The target is a bacterial peptidyl-prolyl cis-trans isomerase.

Target sequence: MQIAKNSVVSFHYTLTDDNGQVLDSSQGREPLVYLQGVGQIVPGLEKVMEGRQVGDQFKVDVAPEEGYGVHHAELVQEVPREAFQGVEDIQPGMQFQGRGPQGVINVTVTKIENDTVHIDGNHPLAGQTLHFDVEITDVRQASEEELAHGHVHGEGGHDH

Starting minibinder: GRVIVKKIEVKGVTHEFFYIKKNGKKYYYVSYIKDGKYYEFPLEDYKEFFIWIILTLQQAIYNR

The two are predicted to dock like this:
């Protein structure tokens, strides 16, 4: 079965940055499972999945605009450390959820200098070219219920 | 006086984020003029102030 719109696809991946450092990997874990054609994975990866089949292995480079977006420097704010009173051992990489009248956002601490904390409202991988190494492990047709809800059932997707 | 920290335009409306310092304490606000009317809202602390700045910047960038 080749991957097409409404396929449920299972795959393993290793994602690296331009320096070859691993950003994320499914190695040693269950494959990632998604519904093809609804934007559950980054557009640049979803495009190259079309027509693939179980056992296919390939590499793809995904530009930021087809990945997690370009990095917007204006979404980085320098905030006095006292704004984070009550947070012990604040460190780079920590994520905080902020609430406002228009919704909820996640911000990432990127840097701590003197009495200043840099918070970043971008996706953590915004601005990155994404280097994927992919192996397709399963392809099946989505059920009517999966299509109606737009998601895979059972987290593992064993709906045959 | 008023210390303006950021001005962000969203759909033609300029939002001003500022604080006023009284007796060594900062009081945070956002204001804008919409349809000829002035609006001004207090924000509770630094954290809320900068979260609102980021949310408003996201609206300006992504048209949310």
């Amino acid at each position: 079965m080749q991957i097409a719109k409404n396929s449920v696809v299972s795959f393993h991946y290793t994602l690296t940055d331009d320096n070859g450092q691993v950003l994320d990997s499914s190695q040693g874990r269950e494959p990632l499972v998604y519904l093809q054609g609804v934007g559950q994975i980054v557009p640049g990866l979803e495009k190259v999945m079309e027509g693939r089949q179980v056992g296919d292995q390939f590499k793809v480079d995904v530009a930021p605009e087809e990945g997690y977006g370009v990095h917007h420097a204006e979404l980085v704010q320098e905030v006095p450390r006292e704004a984070f009173q009550g947070v012990e051992d604040i460190q780079p990489g920590m994520q905080f959820q902020g609430r406002g009248p228009q919704g909820v956002i996640n911000v990432t601490v990127t840097k701590i200098e003197n009495d200043t904390v840099h918070i970043d409202g971008n996706h953590p991988l915004a601005g990155q070219t994404l280097h994927f190494d992919v192996e397709i492990t399963d392809v099946r047709q989505a059920s009517e219920e999966e299509l109606a809800h737009g998601h895979v059932h059972g987290e593992g997707g064993h709906d045959h | 006086g008023r210390v303006i920290v950021k001005k962000i335009e969203v759909k033609g409306v300029t939002h001003e984020f500022f604080y006023i310092k009284k007796n060594g304490k900062k009081y945070y606000y956002v204001s804008y003029i919409k349809d000829g009317k002035y609006y001004e809202f207090p924000l509770e602390d630094y954290k809320e102030f900068f979260i609102w700045i980021i949310l408003t910047l996201q609206q300006a960038i992504y048209n949310r």

All structures, and all effects of substitutions on binding, are computed rather than measured.

The first mutant, I53P, replaces an isoleucine in the binder's helix that rests against target Gln77. It underperforms the starting sequence by a wide margin in silico. No reliable binding pose emerges, probably because proline lacks a backbone amide hydrogen and disrupts the helix.

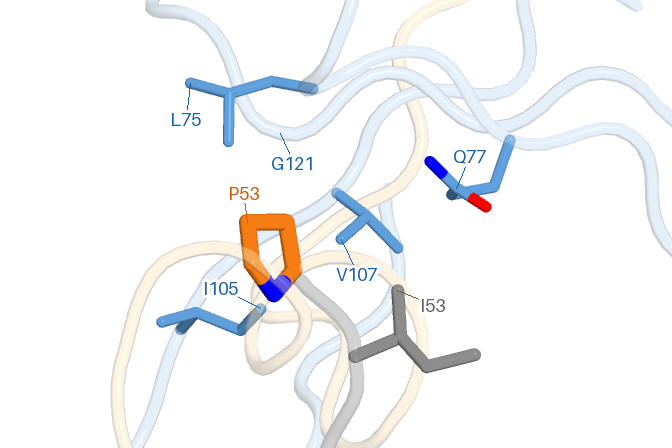
I53P is overlaid on the parent's pose, with the old side chain gray, the new one orange and target residues, including Leu75 and Gln77, blue. Dashes in these pictures mark polar contacts in a single prediction; some don't hold up in repeat predictions, and the text doesn't count them.

I51F enlarges a helix residue that touches target Gly98, Ile105 and Val107. The mutant comes out about level in the prediction and is not kept. Phenylalanine trades target Ile105 for Ile119, while binder Ile54 gains target Val107 and binder Ile53 loses target Gln77. The packing seems rearranged with little net benefit.

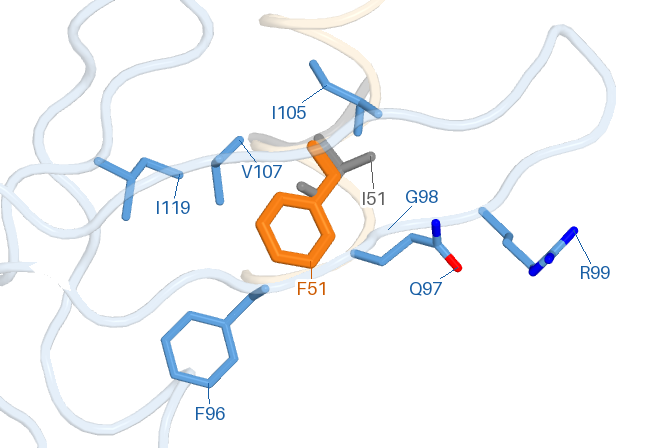
I51F is shown with target Gly98, Ile105, Val107 and Ile119.

F50Y adds a hydroxyl to the binder ring lying on target strand residues Gln77 and Val79. In silico it roughly matches the parent sequence, which stays in place. Tyrosine contacts target Val79 and Pro80, suggesting that either aromatic ring can cover this patch.

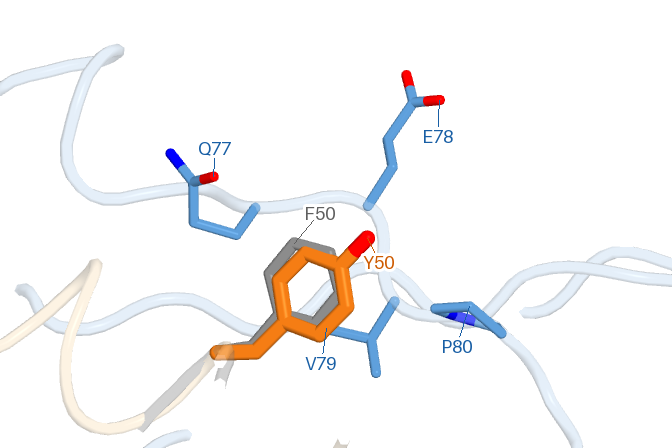
F50Y is shown beside target Gln77, Val79 and Pro80.

F50N exchanges the same ring, over target Gln77 and Val79, for a small amide. This mutant comes out behind in the prediction. It cannot be placed on the target with confidence, and asparagine is probably too short and polar to cover the valine as the two aromatic residues do.

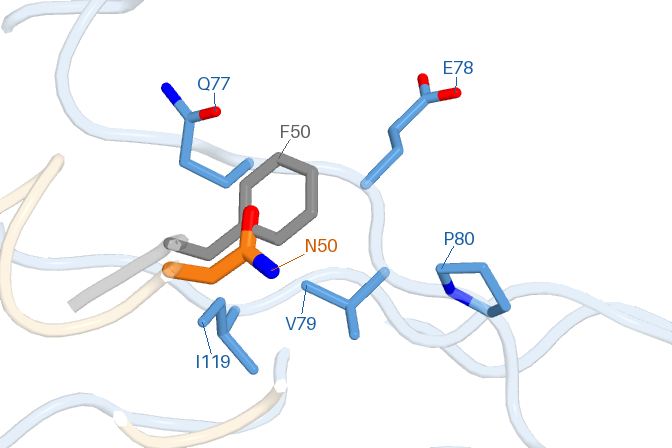
F50N appears with target Gln77, Val79 and Ile119.

K6M+I61M introduces two methionines. Lys6, in the binder's first strand, only grazes target Gln77, whereas Ile61 in its helix sits against target His72, Glu74 and Leu75. The pair underperforms in silico and yields no dependable pose. Flexible methionine may fit less snugly than branched isoleucine, but the two substitutions' effects cannot be separated.

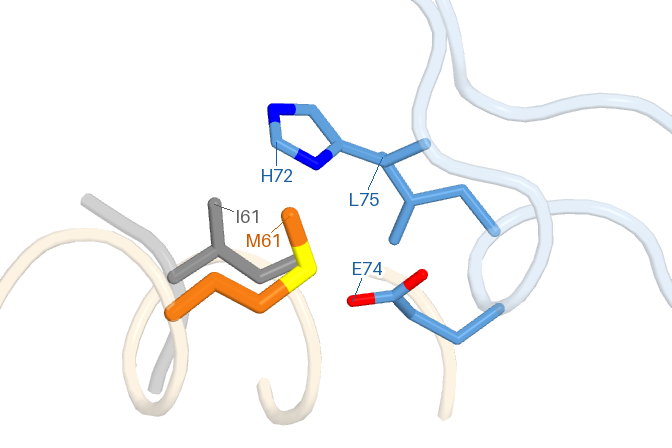
I61M is shown with target His72, Glu74 and Leu75.

Q58F replaces a binder glutamine that leans on target Leu75 and hydrogen-bonds to the backbone of target Gly121. The prediction puts the mutant behind the parent sequence, with its placement uncertain. A phenyl ring cannot make that hydrogen bond and may leave a backbone group without a partner.

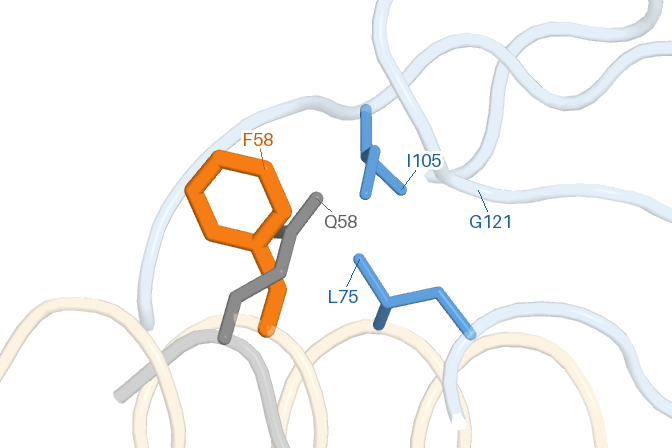
Q58F is drawn near target Leu75, Ile105 and Gly121.

K47F changes a helix lysine that makes only glancing contact with target Ala83. The mutant comes out far ahead in the prediction and becomes the parent sequence. The new ring settles against target Phe84 and Phe96, so the gain probably comes from burying aromatic surface that the charged lysine leaves unused.

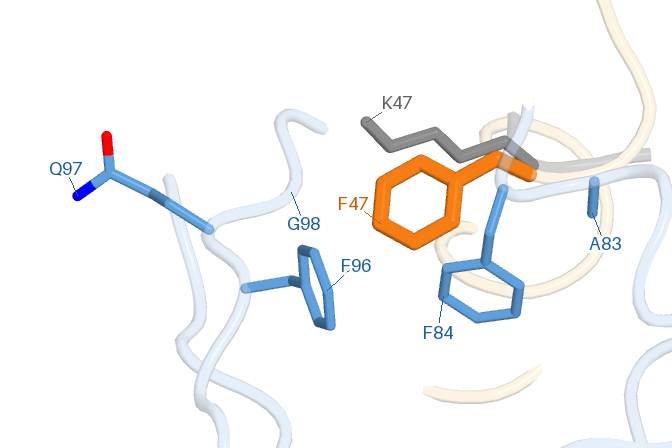
K47F is shown with target Ala83, Phe84 and Phe96.

F47S+L57S puts serine in place of both that ring, on target Phe84 and Phe96, and binder Leu57, which brushes target Glu74, Leu75 and Gln77. It underperforms severely in silico, and no convincing complex is modelled. Loss of the aromatic packing is a likely cause, although the second substitution may contribute, and serine generally favors helices poorly.

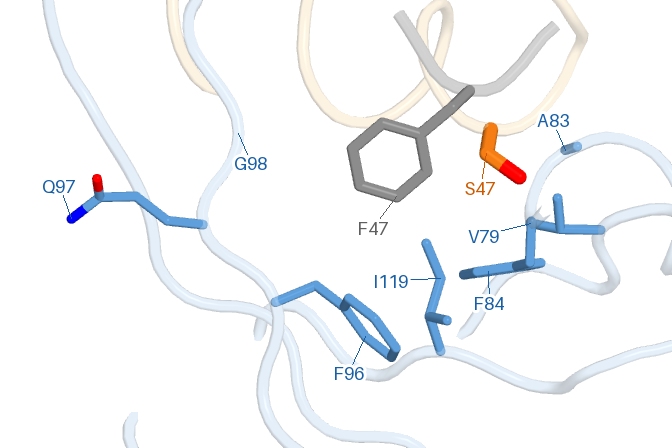
F47S is overlaid on the parent's pose near target Phe84 and Phe96.

Y46E places an acid where a binder tyrosine lies across target Pro80, Glu82 and Ala83. It outperforms the parent sequence in silico and is carried forward alongside K47F. Glutamate still touches target Pro80 and Ala83 but sits close to the like charge of Glu82, so the contacts do not explain the gain.

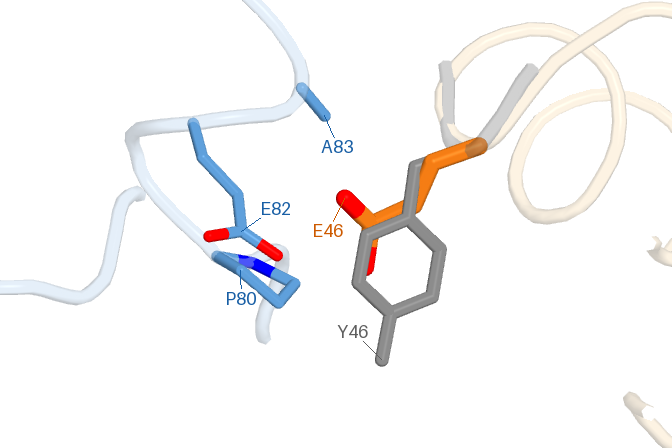
Y46E appears beside target Pro80, Glu82 and Ala83.

F47H sets an imidazole in place of the binder ring that meets target Phe84 and Phe96. The mutant falls far behind in the prediction. Histidine retains only target Phe84, which suggests that the site needs a larger, less polar ring that engages both phenylalanines.

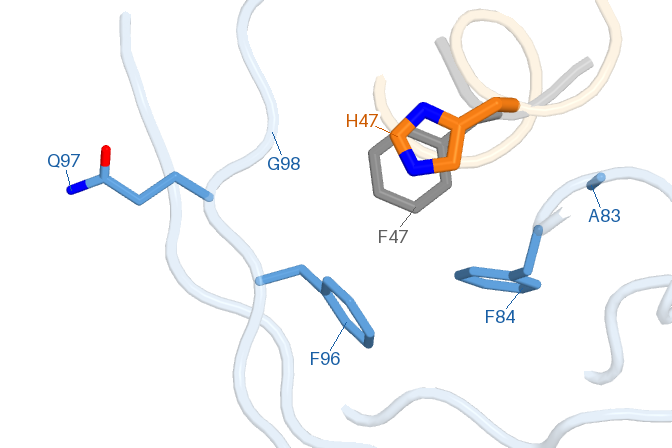
F47H is drawn with target Phe84 and Phe96.

I53V trims one carbon from the binder residue touching target Gln77. The result is roughly a tie in silico, and isoleucine stays. Valine preserves the contact, consistent with the earlier proline harming the backbone rather than removing an essential side chain.

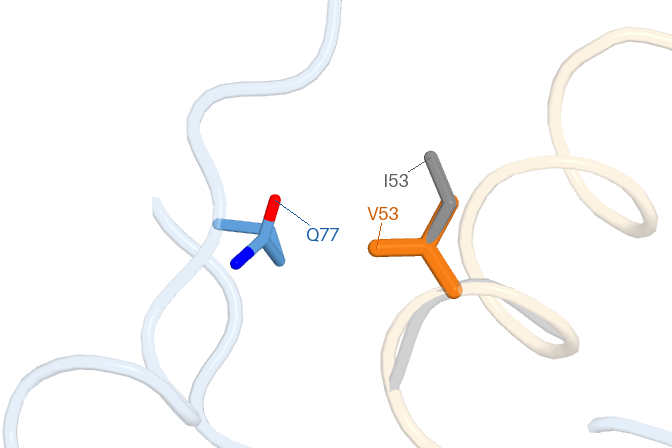
I53V is shown next to target Gln77.

E46K reverses the charge of the binder glutamate that touches target Pro80 and Ala83, near Glu82. In the prediction it comes out far behind. Lysine keeps target Pro80, loses Ala83 and forms a salt bridge with Glu82. These contacts hardly account for so large a drop, and they show that a modelled charge pair need not improve a design.

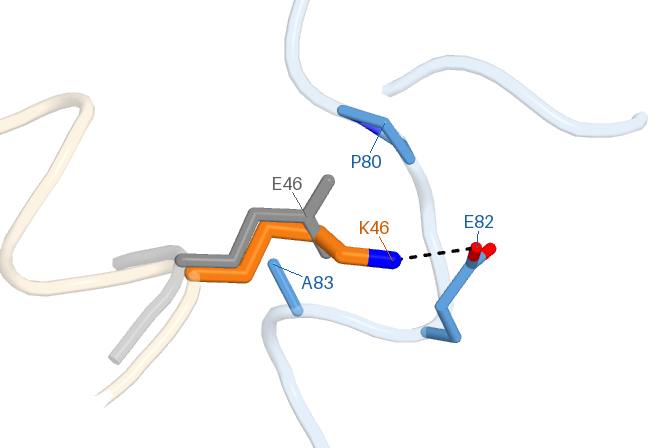
E46K appears with target Pro80, Glu82 and Ala83.

I54F puts a ring on the helix where isoleucine meets target Gln77 and Ile119. The mutant underperforms the parent sequence in silico. Phenylalanine additionally reaches target Ile105, Val107 and Gly121, binder Lys6 hydrogen-bonds to target Gln77, and binder Lys26 and Glu46 engage target Glu82. However, binder Ile51 and Ile53 lose target Val107 and Gln77, respectively, and binder Gln58 loses its hydrogen bond to target Gly121. The bulkier residue plausibly shifts the helix at the expense of more useful interactions.

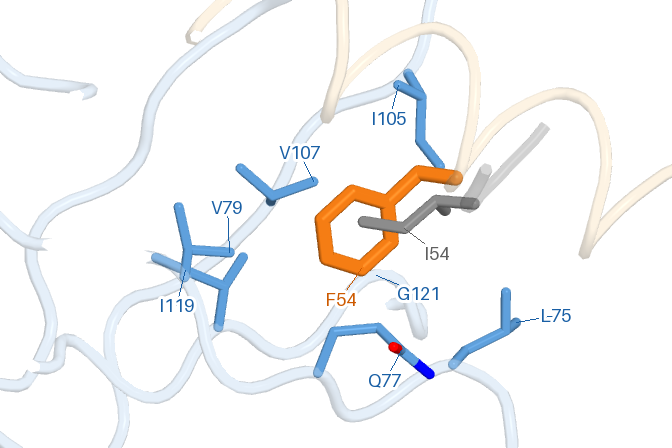
I54F is shown among target Gln77, Ile105, Val107, Ile119 and Gly121.

I51F is now made in the K47F+Y46E background, where the isoleucine still contacts target Gly98, Ile105 and Val107. Here it comes out behind in the prediction. The ring keeps those partners and adds target Phe96 and Gln97, while binder Ile54 gains target Val107 and binder Trp52 loses target Gly100. Since the substitution is neutral in the starting sequence, it may now crowd binder Phe47, which also uses target Phe96.

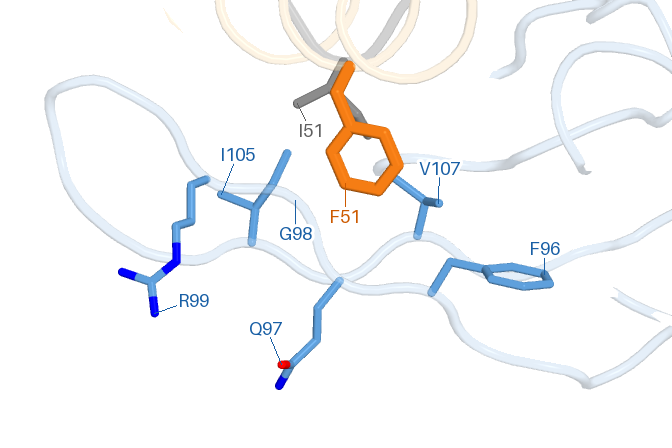
I51F is drawn with target Phe96, Gln97, Gly98, Ile105 and Val107.

I51T offers the same target residues, Gly98, Ile105 and Val107, a smaller side chain bearing a hydroxyl. It performs on a par with the parent sequence in silico and is not adopted. Threonine gives up target Val107 but hydrogen-bonds to the backbone of target Arg99. Binder Glu48 and Trp52 also reach that arginine, and binder Leu55 reaches target Pro101, so new loop contacts may offset the lost hydrophobic packing.

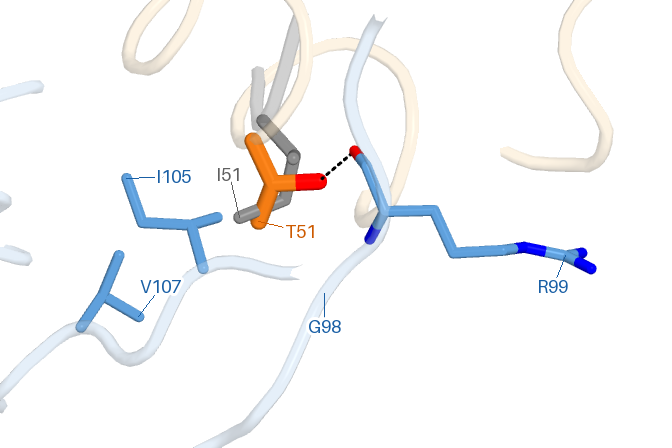
I51T appears beside target Gly98, Arg99, Ile105 and Val107.

Y28F+L55N alters Tyr28, in the binder's third strand and without a consistent target contact, and Leu55, which extends from its helix to target Gly100 and Ile105. The mutant outperforms the parent sequence in silico, and both substitutions are kept. Binder Asn55 retains the leucine's partners, adds target Pro101 and hydrogen-bonds to the backbone of target Gln102. Binder Trp52 gains a hydrogen bond to the backbone of target Arg99, and binder Ile51 and Ile54 pick up target Arg99 and Val107, respectively. Better anchoring of the loop is a plausible reason, although binder Phe28, still without a lasting contact, could contribute through the fold.

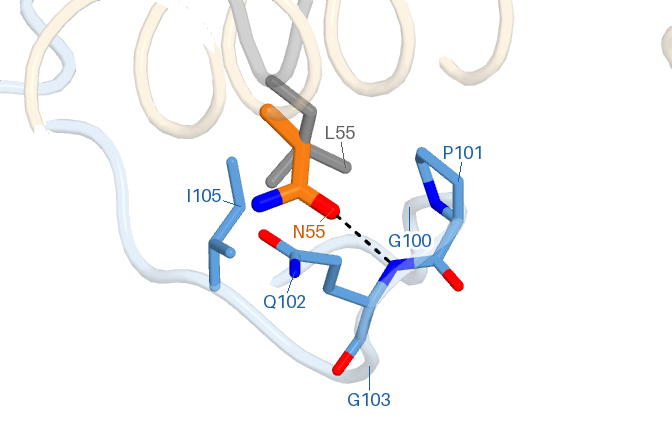
L55N is shown with target Gly100, Pro101, Gln102 and Ile105.

The best design of the series is Y28F+Y46E+K47F+L55N, which comes out far ahead of the starting sequence in the prediction and has a confidently modelled interface.

Final sequence: GRVIVKKIEVKGVTHEFFYIKKNGKKYFYVSYIKDGKYYEFPLEDEFEFFIWIINTLQQAIYNR

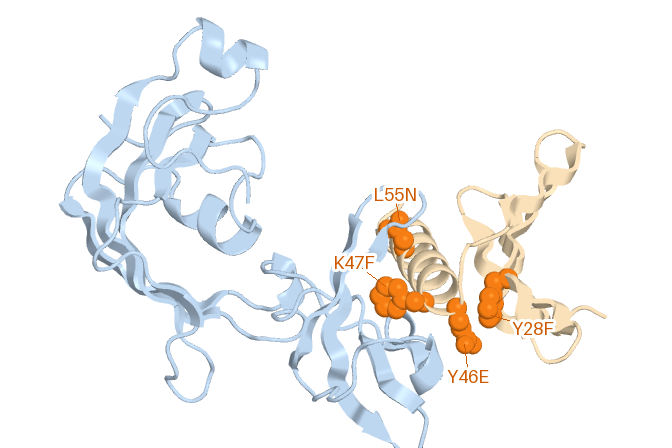
The final complex shows the target in pale blue, the binder in pale orange and the side chains that differ from the start as orange spheres.

For this target, the predictions favor an unbroken helix that combines hydrophobic packing with hydrogen bonds to the target's backbone. The clearest preference is for phenylalanine at binder position 47, against target Phe84 and Phe96. Position 50 suits an aromatic ring over target Val79, and positions 51 and 54 suit compact, branched residues facing target Ile105, Val107 and Ile119. Threonine is tolerated at 51, as is valine at 53. In the best design, binder Trp52, Asn55 and Gln58 bond to the backbone of target Arg99, Gln102 and Gly121, respectively, though the asparagine is tested only together with Y28F. Binder Ile61 covers target His72, Glu74 and Leu75, and glutamate is preferred at binder position 46 for reasons the contacts leave open. The predictions argue against proline at 53, lysine at 46, polar residues at 47, asparagine at 50, and phenylalanine at 54, at 58 or, once K47F+Y46E is present, at 51.